A binder at this site on a SnoaL-like domain-containing protein from Cutaneotrichosporon faced a mixed chemical problem: aromatic and aliphatic side chains lay among charged ones, across helices, strands and loops. All structures and binding outcomes described here came from computation, not experiment.

Target sequence: MTNHNVSNINGDISPKISSLVQRLYSASDVGPAGHQHYVDLYAPDATLVMGPATFHGHDGILGWRQKGWEAVAGRTHICQGVFAGKNPNEVMMHGTVAYDMKDGTRKEGIEWAARLLTDGGDEPKIKFYQVFITQK

Starting nanobody (VHH) sequence: QVQLVQSGGGLVQAGGSLRLSCAASVRDFSTFAMGWYRQAPGKQRELVADISTDGSTKYADSGKGRFTISRDNAKNTVYLQMNRLKPEDTAVYYCHAADVFTGIDEAWGQGTQVTVSS

Backbone model:
């Protein structure tokens, strides 16, 4: 049963960008059947950054999704805050994530932060998404 | 569980070279970005070099041109070749690993002392 994925929206954030953030974390928690739906949130030339690694375009992001779900049975993101950036198409977020692993273990209370840039269209797409995540 | 075992440090005179090694106990080393950090007494740990899953490298200014990071995925091992060493390179060097596909597996090596005498 899925609770709110996103709460505590701060600053002058358009409803369309707020909706995109909500869809991002909802789609993030859908497993392999949802890979293409997740990728479709991104512009074709988008960049995803995880630590020192960068994944380019739909093919790169799809590969990242596929590889990241090989050992994972389930994910539950909770986005605890969304904050307007300097530009209208920039937002910062933070929250937690829990993982149910295929070996039966569960990892929870994992904190993350992220920076997201969108294009400026009527149907905004993700142009840049950078995630900072570290287990304590 | 990711476990990292380091080797290759020691005492060397200024101008000399050392090669640090870090072997990882993981099922799929190819999903890990690897890095070398160092910490001198009384200072914060700082990045020296990293190498991504695709082989792309980044270097801190302090070692650029003198240090080379490389990886051998067949041996689950990352290396730091340090040339033209200076006394200011004296520090404990730490290997770091992070799975960039899940973001949930991360580890540090035990540390290797490098001492550069004048």
């Amino acid at each position: 049963m899925t609770n709110h994925n996103v709460s505590n929206i701060n600053g002058d954030i358009s409803p369309k960008i707020s909706s995109l953030v909500q869809r991002l974390y909802s789609a993030s928690d859908v497993g392999p059947a949802g890979h293409q739906h997740y990728v479709d949130l991104y512009a074709p030339d988008a960049t995803l950054v995880m630590g020192p690694a960068t994944f380019h375009g739909h093919d790169g992001i799809l590969g990242w999704r596929q590889k990241g779900w090989e050992a994972v049975a389930g994910r539950t993101h909770i986005c605890q805050g969304v904050f307007a950036g300097k530009n209208p198409n920039e937002v910062m977020m933070h929250g937690t994530v829990a993982y149910d692993m295929k070996d039966g273990t569960r990892k929870e209370g994992i904190e993350w932060a992220a920076r997201l840039l969108t294009d400026g269209g009527d149907e905004p797409k993700i142009k840049f998404y950078q995630v900072f995540i570290t287990q304590k | 569980q990711v476990q990292l075992v380091q080797s290759g440090g020691g005492l060397v005179q200024a101008g000399g070279s050392l090669r640090l090694s870090c072997a990882a106990s993981v099922r799929d080393f190819s999903t890990f970005a690897m890095g070398w950090y160092r910490q001198a007494p009384g200072k914060q740990r700082e990045l020296v070099a990293d190498i991504s899953t695709d082989g792309s490298t980044k270097y801190a200014d302090s070692g650029k041109g003198r240090f080379t990071i490389s990886r051998d995925n067949a041996k689950n091992t990352v290396y730091l070749q340090m040339n033209r060493l200076k006394p200011e390179d004296t520090a404990v060097y730490y290997c770091h690993a992070a799975d960039v596909f899940t973001g949930i597996d991360e580890a540090w090596g035990q540390g290797t002392q490098v001492t550069v005498s004048s």

Numbering ran sequentially along each chain, not by an antibody scheme. Initially, binder CDR1 met target K67 and P52, while CDR3 stretched from target F55 and W64 to Y99 and I110. Each round mutated the best binder so far, the reference, and was compared with it.

## Round 1

T31->R + T102->L was a predicted winner for binding. In CDR1, T31 had rested against target K67, whereas R31 hydrogen-bonded to its backbone. In CDR3, L102 kept threonine's contact with target G68 and backbone hydrogen bond to Y99, and added packing against V72 and Y99, plausibly because leucine is larger and nonpolar. Binder S30 gained a hydrogen bond to target K67, while binder D105 lost its salt bridge to K107. Both mutations entered the reference, their contributions unresolved.

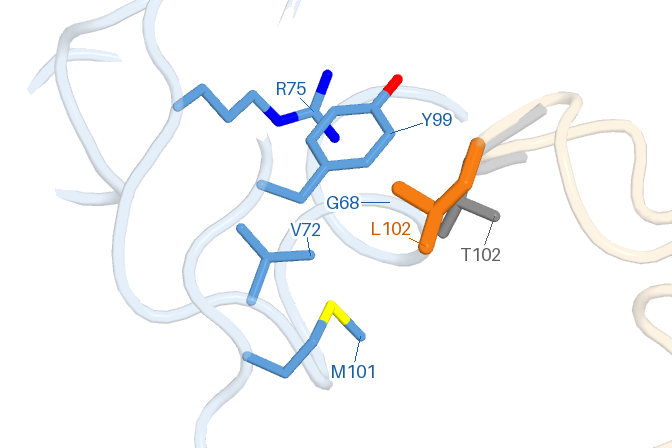
T102->L beside target G68, V72 and Y99, with the old side chain gray, the new one orange and target residues blue. Only one of the repeated predictions is pictured each time, with dashes for its possible hydrogen bonds; the text follows the consensus of the predictions, so the two can differ.

## Round 2

The S30->V + L102->H variant was predicted to bind far less tightly than the reference. It could not be placed reliably, so its contacts were unknown. Valine lacked the hydroxyl that S30 could offer target K67, and polar histidine may have suited the surface at target V72 and Y99 poorly. The pair was discarded.

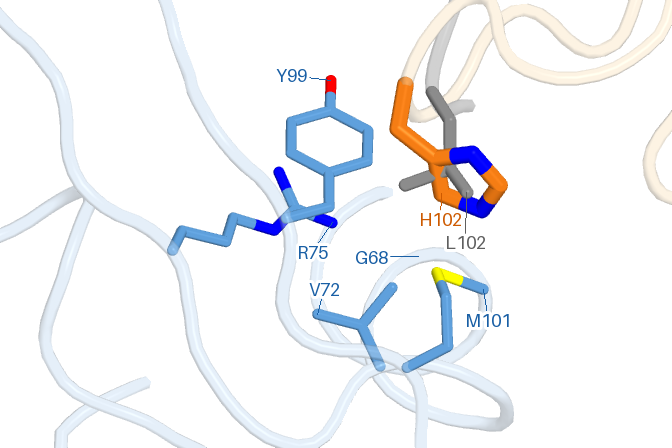
L102->H near target G68, V72 and Y99.

## Round 3

For A98->I + G103->M, the prediction was enhanced binding. In CDR3, A98 had made no lasting contact and G103 had only grazed target M50 and I133. I98 now reached target P52, and M103 lay against M50, G51 and I133, suggesting that the larger hydrophobic side chains filled unused space. Binder R31 also gained packing against target K67 and a salt bridge to E70. Both mutations were carried forward.

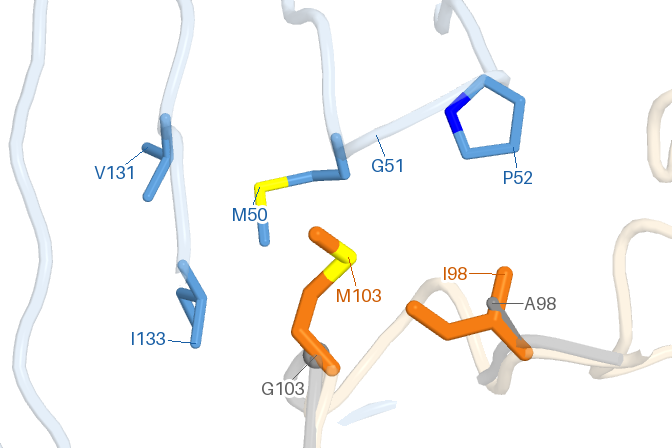
A98->I + G103->M with target M50, G51, P52 and I133.

## Round 4

I104->V had no net effect on modelled binding. Valine met the same target residues as isoleucine, Y99, K107 and I110, so the extra carbon at this CDR3 position appeared dispensable. The reference kept I104.

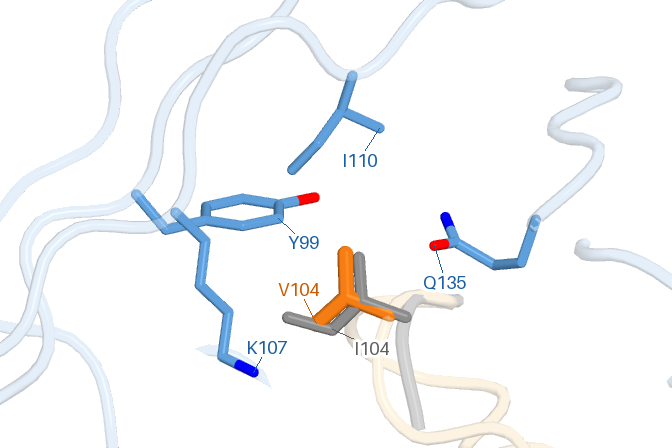
I104->V beside target Y99, K107 and I110.

## Round 5

D105->S was a loser for predicted binding. The CDR3 aspartate had only brushed target K107, and serine made similarly marginal contact with Q135. Binder S52 gained a hydrogen bond to the backbone of target P52, but binder L102 stopped packing against Y99. That shift, or the loss of negative charge near a lysine, might have been responsible. D105 stayed.

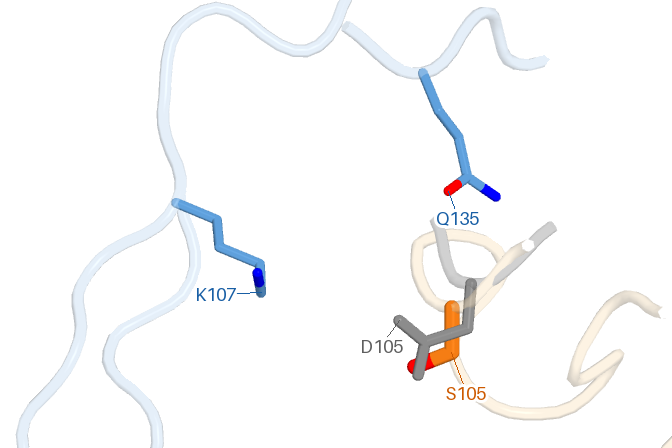
D105->S near target K107 and Q135.

## Round 6

With R31->Y + I98->A, the modelled complex was far weaker than the reference. Tyrosine still touched and hydrogen-bonded to target K67 but could not reproduce arginine's salt bridge to E70. Alanine gave up isoleucine's contact with target P52. Either loss could have mattered, and neither mutation was kept.

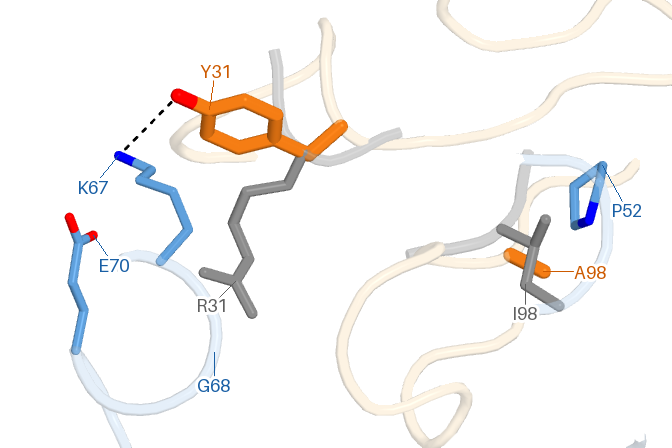
R31->Y + I98->A with target P52, K67 and E70.

## Round 7

R31->G + M103->Y sharply reduced predicted binding. No dependable arrangement of the complex emerged. Glycine removed the side chain that had engaged target K67 and E70, and a rigid tyrosine ring may have fitted poorly where flexible methionine had met target M50, G51 and I133. The reference stood.

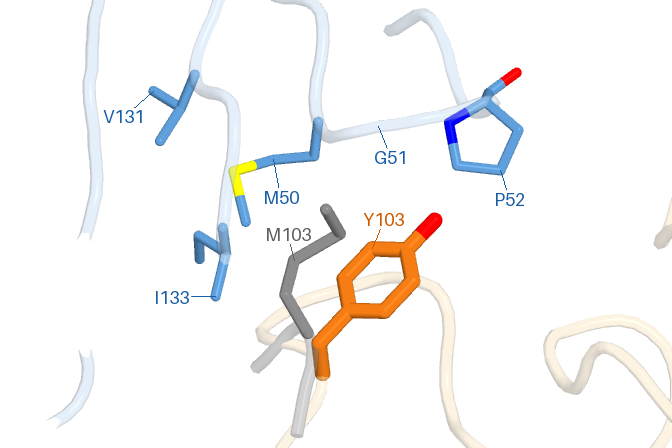
M103->Y near target M50, G51 and I133.

## Round 8

The binder was changed by D28->E + R31->F, and a large predicted impairment followed. D28 in CDR1 had formed a salt bridge with target K67, despite lying near the like-charged E70; the longer glutamate found no stable partner. F31 still leaned on target K67 but lacked arginine's hydrogen bond and salt bridge. The pair was rejected, probably having cost CDR1 too much polar anchoring.

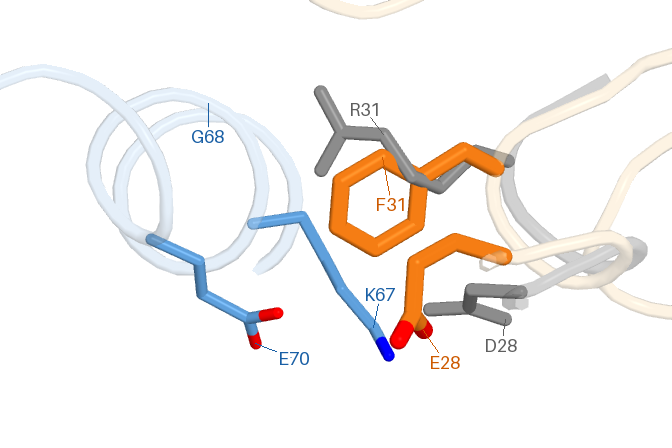
D28->E + R31->F beside target K67 and E70.

## Round 9

R31->F + M103->G came out as a predicted loser. F31 again offered only packing against target K67. G103 merely skimmed target M50, I133 and Q135, vacating the surface methionine had covered, and binder V100 lost contact with target F55. The result was consistent with a useful role for M103 but did not isolate it. Both mutations were dropped.

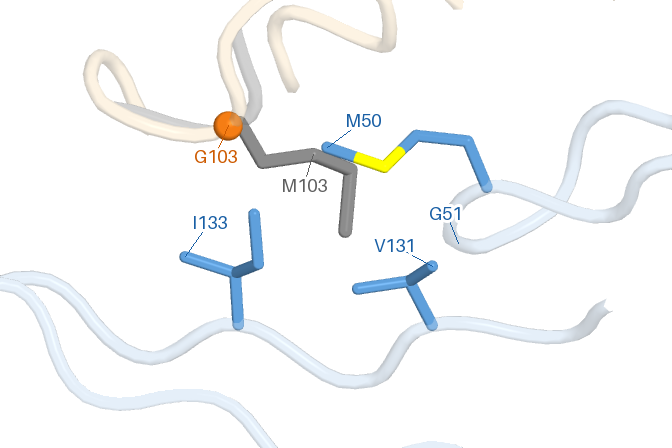
M103->G near target M50, G51 and I133.

## Round 10

The R31->Q + D54->R variant was expected to bind much less tightly. Glutamine touched target K67 without arginine's polar interactions. In CDR2, D54 had grazed target T54, and arginine did little more, brushing T54 and F55. Binder A33 and V100 also lost their packing against target P52 and F55, respectively, hinting at a wider disturbance. The reference was unchanged.

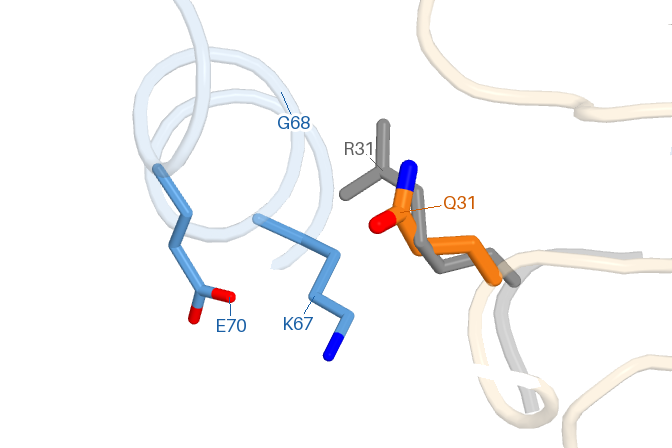
R31->Q beside target K67 and E70.

## Round 11

For F101->H, the computed call was reduced binding. Phenylalanine in CDR3 had nestled against target F55, W64 and K67; histidine kept the latter two but lost F55. This single mutation suggested that the aromatic patch preferred a larger, less polar ring. F101 was retained.

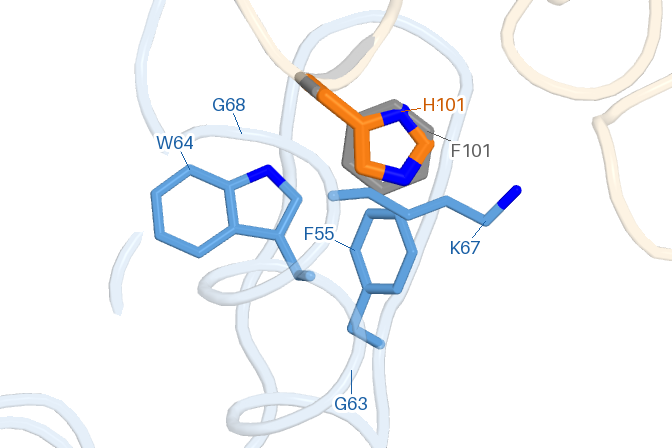
F101->H among target F55, W64 and K67.

## Round 12

S30->E + R31->E impaired modelled binding. E30 lost serine's hydrogen bond to target K67. E31 packed and formed a salt bridge with that lysine, but put negative charge near target E70, formerly arginine's partner. Binder D28 meanwhile lost its own bridge to K67 and no longer lay close to E70. The added acids thus seemed to exchange one bridge for another, and were not adopted.

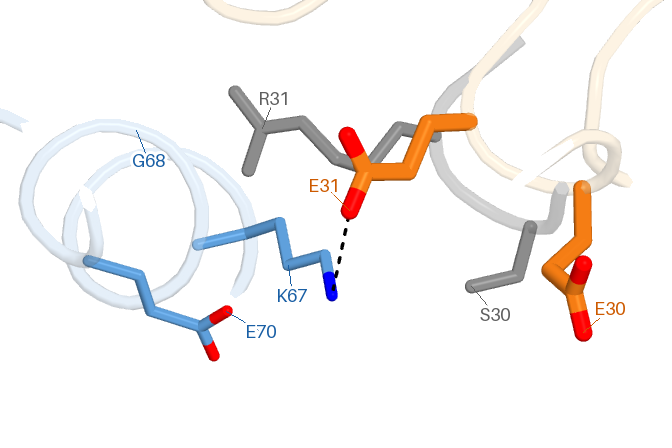
S30->E + R31->E near target K67 and E70.

## Round 13

I98->V + F101->L lost heavily in predicted binding. The variant yielded no trustworthy binding geometry. Valine shortened the side chain that had reached target P52, and leucine removed the ring set against target F55, W64 and K67. Preserving hydrophobicity alone was apparently insufficient, and the pair was discarded.

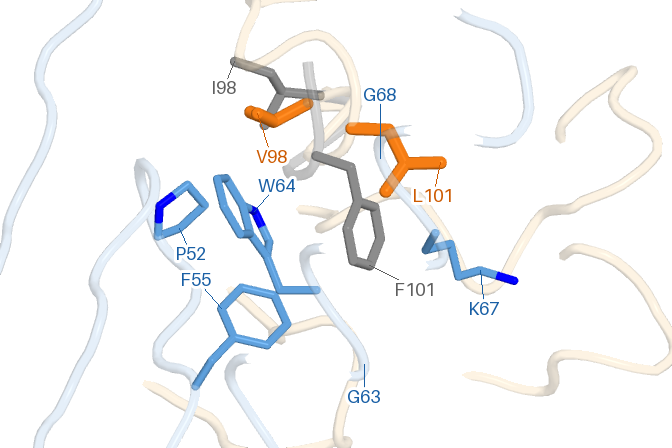
I98->V + F101->L, laid onto the reference pose, with target P52, F55, W64 and K67.

## Round 14

The S30->D + K58->L complex was predicted to be weaker than the reference. D30 replaced serine's hydrogen bond to target K67 with a salt bridge, while L58 in CDR2 lost lysine's slight contact with target P52. These contacts did not readily explain the decline. Neither mutation was kept.

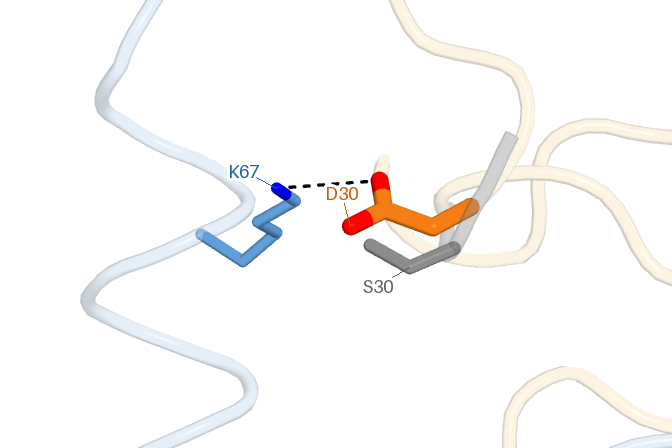
S30->D beside target K67.

## Round 15

T53->V enhanced predicted binding. Like threonine, valine at this CDR2 position made only glancing contact with target A53 and F55, and binder R31 lost its packing against K67 and its salt bridge to E70. The contacts therefore did not account for the gain, although replacing a hydroxyl with a methyl may have suited the nonpolar neighbors. V53 entered the reference.

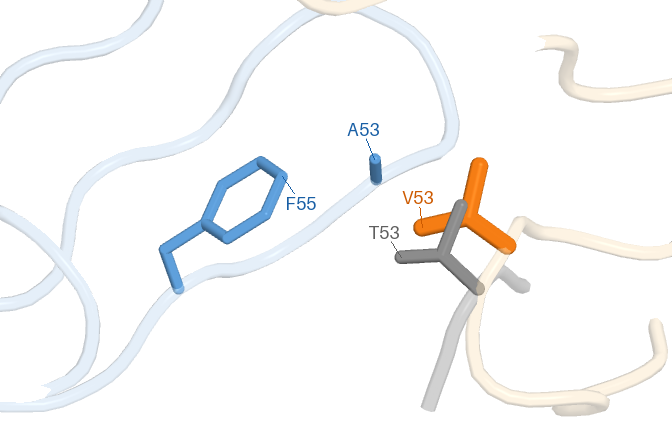
T53->V near target A53 and F55.

## What the predictions favored

The best design carried T31->R + T53->V + A98->I + T102->L + G103->M. It was predicted to bind far better than the start, with a confidently modelled interface.

Final sequence: QVQLVQSGGGLVQAGGSLRLSCAASVRDFSRFAMGWYRQAPGKQRELVADISVDGSTKYADSGKGRFTISRDNAKNTVYLQMNRLKPEDTAVYYCHAIDVFLMIDEAWGQGTQVTVSS

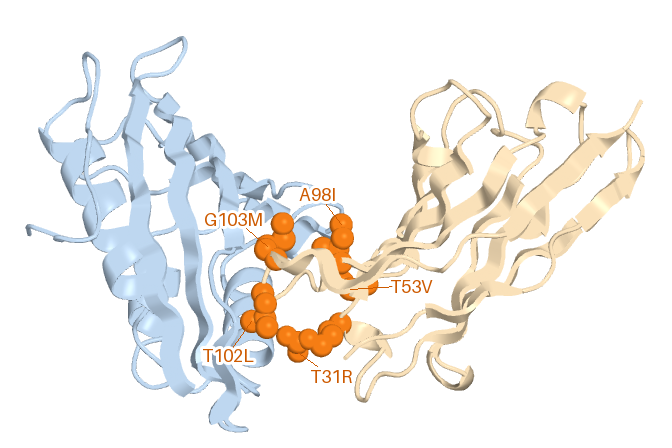
The final complex, with the target pale blue, the binder pale orange and side chains differing from the start as orange spheres.

The predictions favored a hydrophobic CDR3: I98 against target P52, aromatic F101 against F55 and W64, L102 against V72 and Y99, and flexible M103 across M50, G51, V131 and I133. Binder V100 and L102 anchored this loop through backbone hydrogen bonds to target W64 and Y99. Position 104 accepted isoleucine or valine, while aspartate was preferred to serine at 105, and valine to threonine at CDR2 position 53.

Around target K67, the models favored polar CDR1 partners, with D28 supplying a salt bridge and R31 a backbone hydrogen bond. Every replacement of R31 fared worse, though always alongside another mutation, and its bridge to target E70 was absent from the best design. The changes to avoid, on these predictions, were histidine at 101 and, on the weaker evidence of paired mutations, extra acids in CDR1, smaller side chains at 98, 101 or 103, histidine at 102 and tyrosine at 103.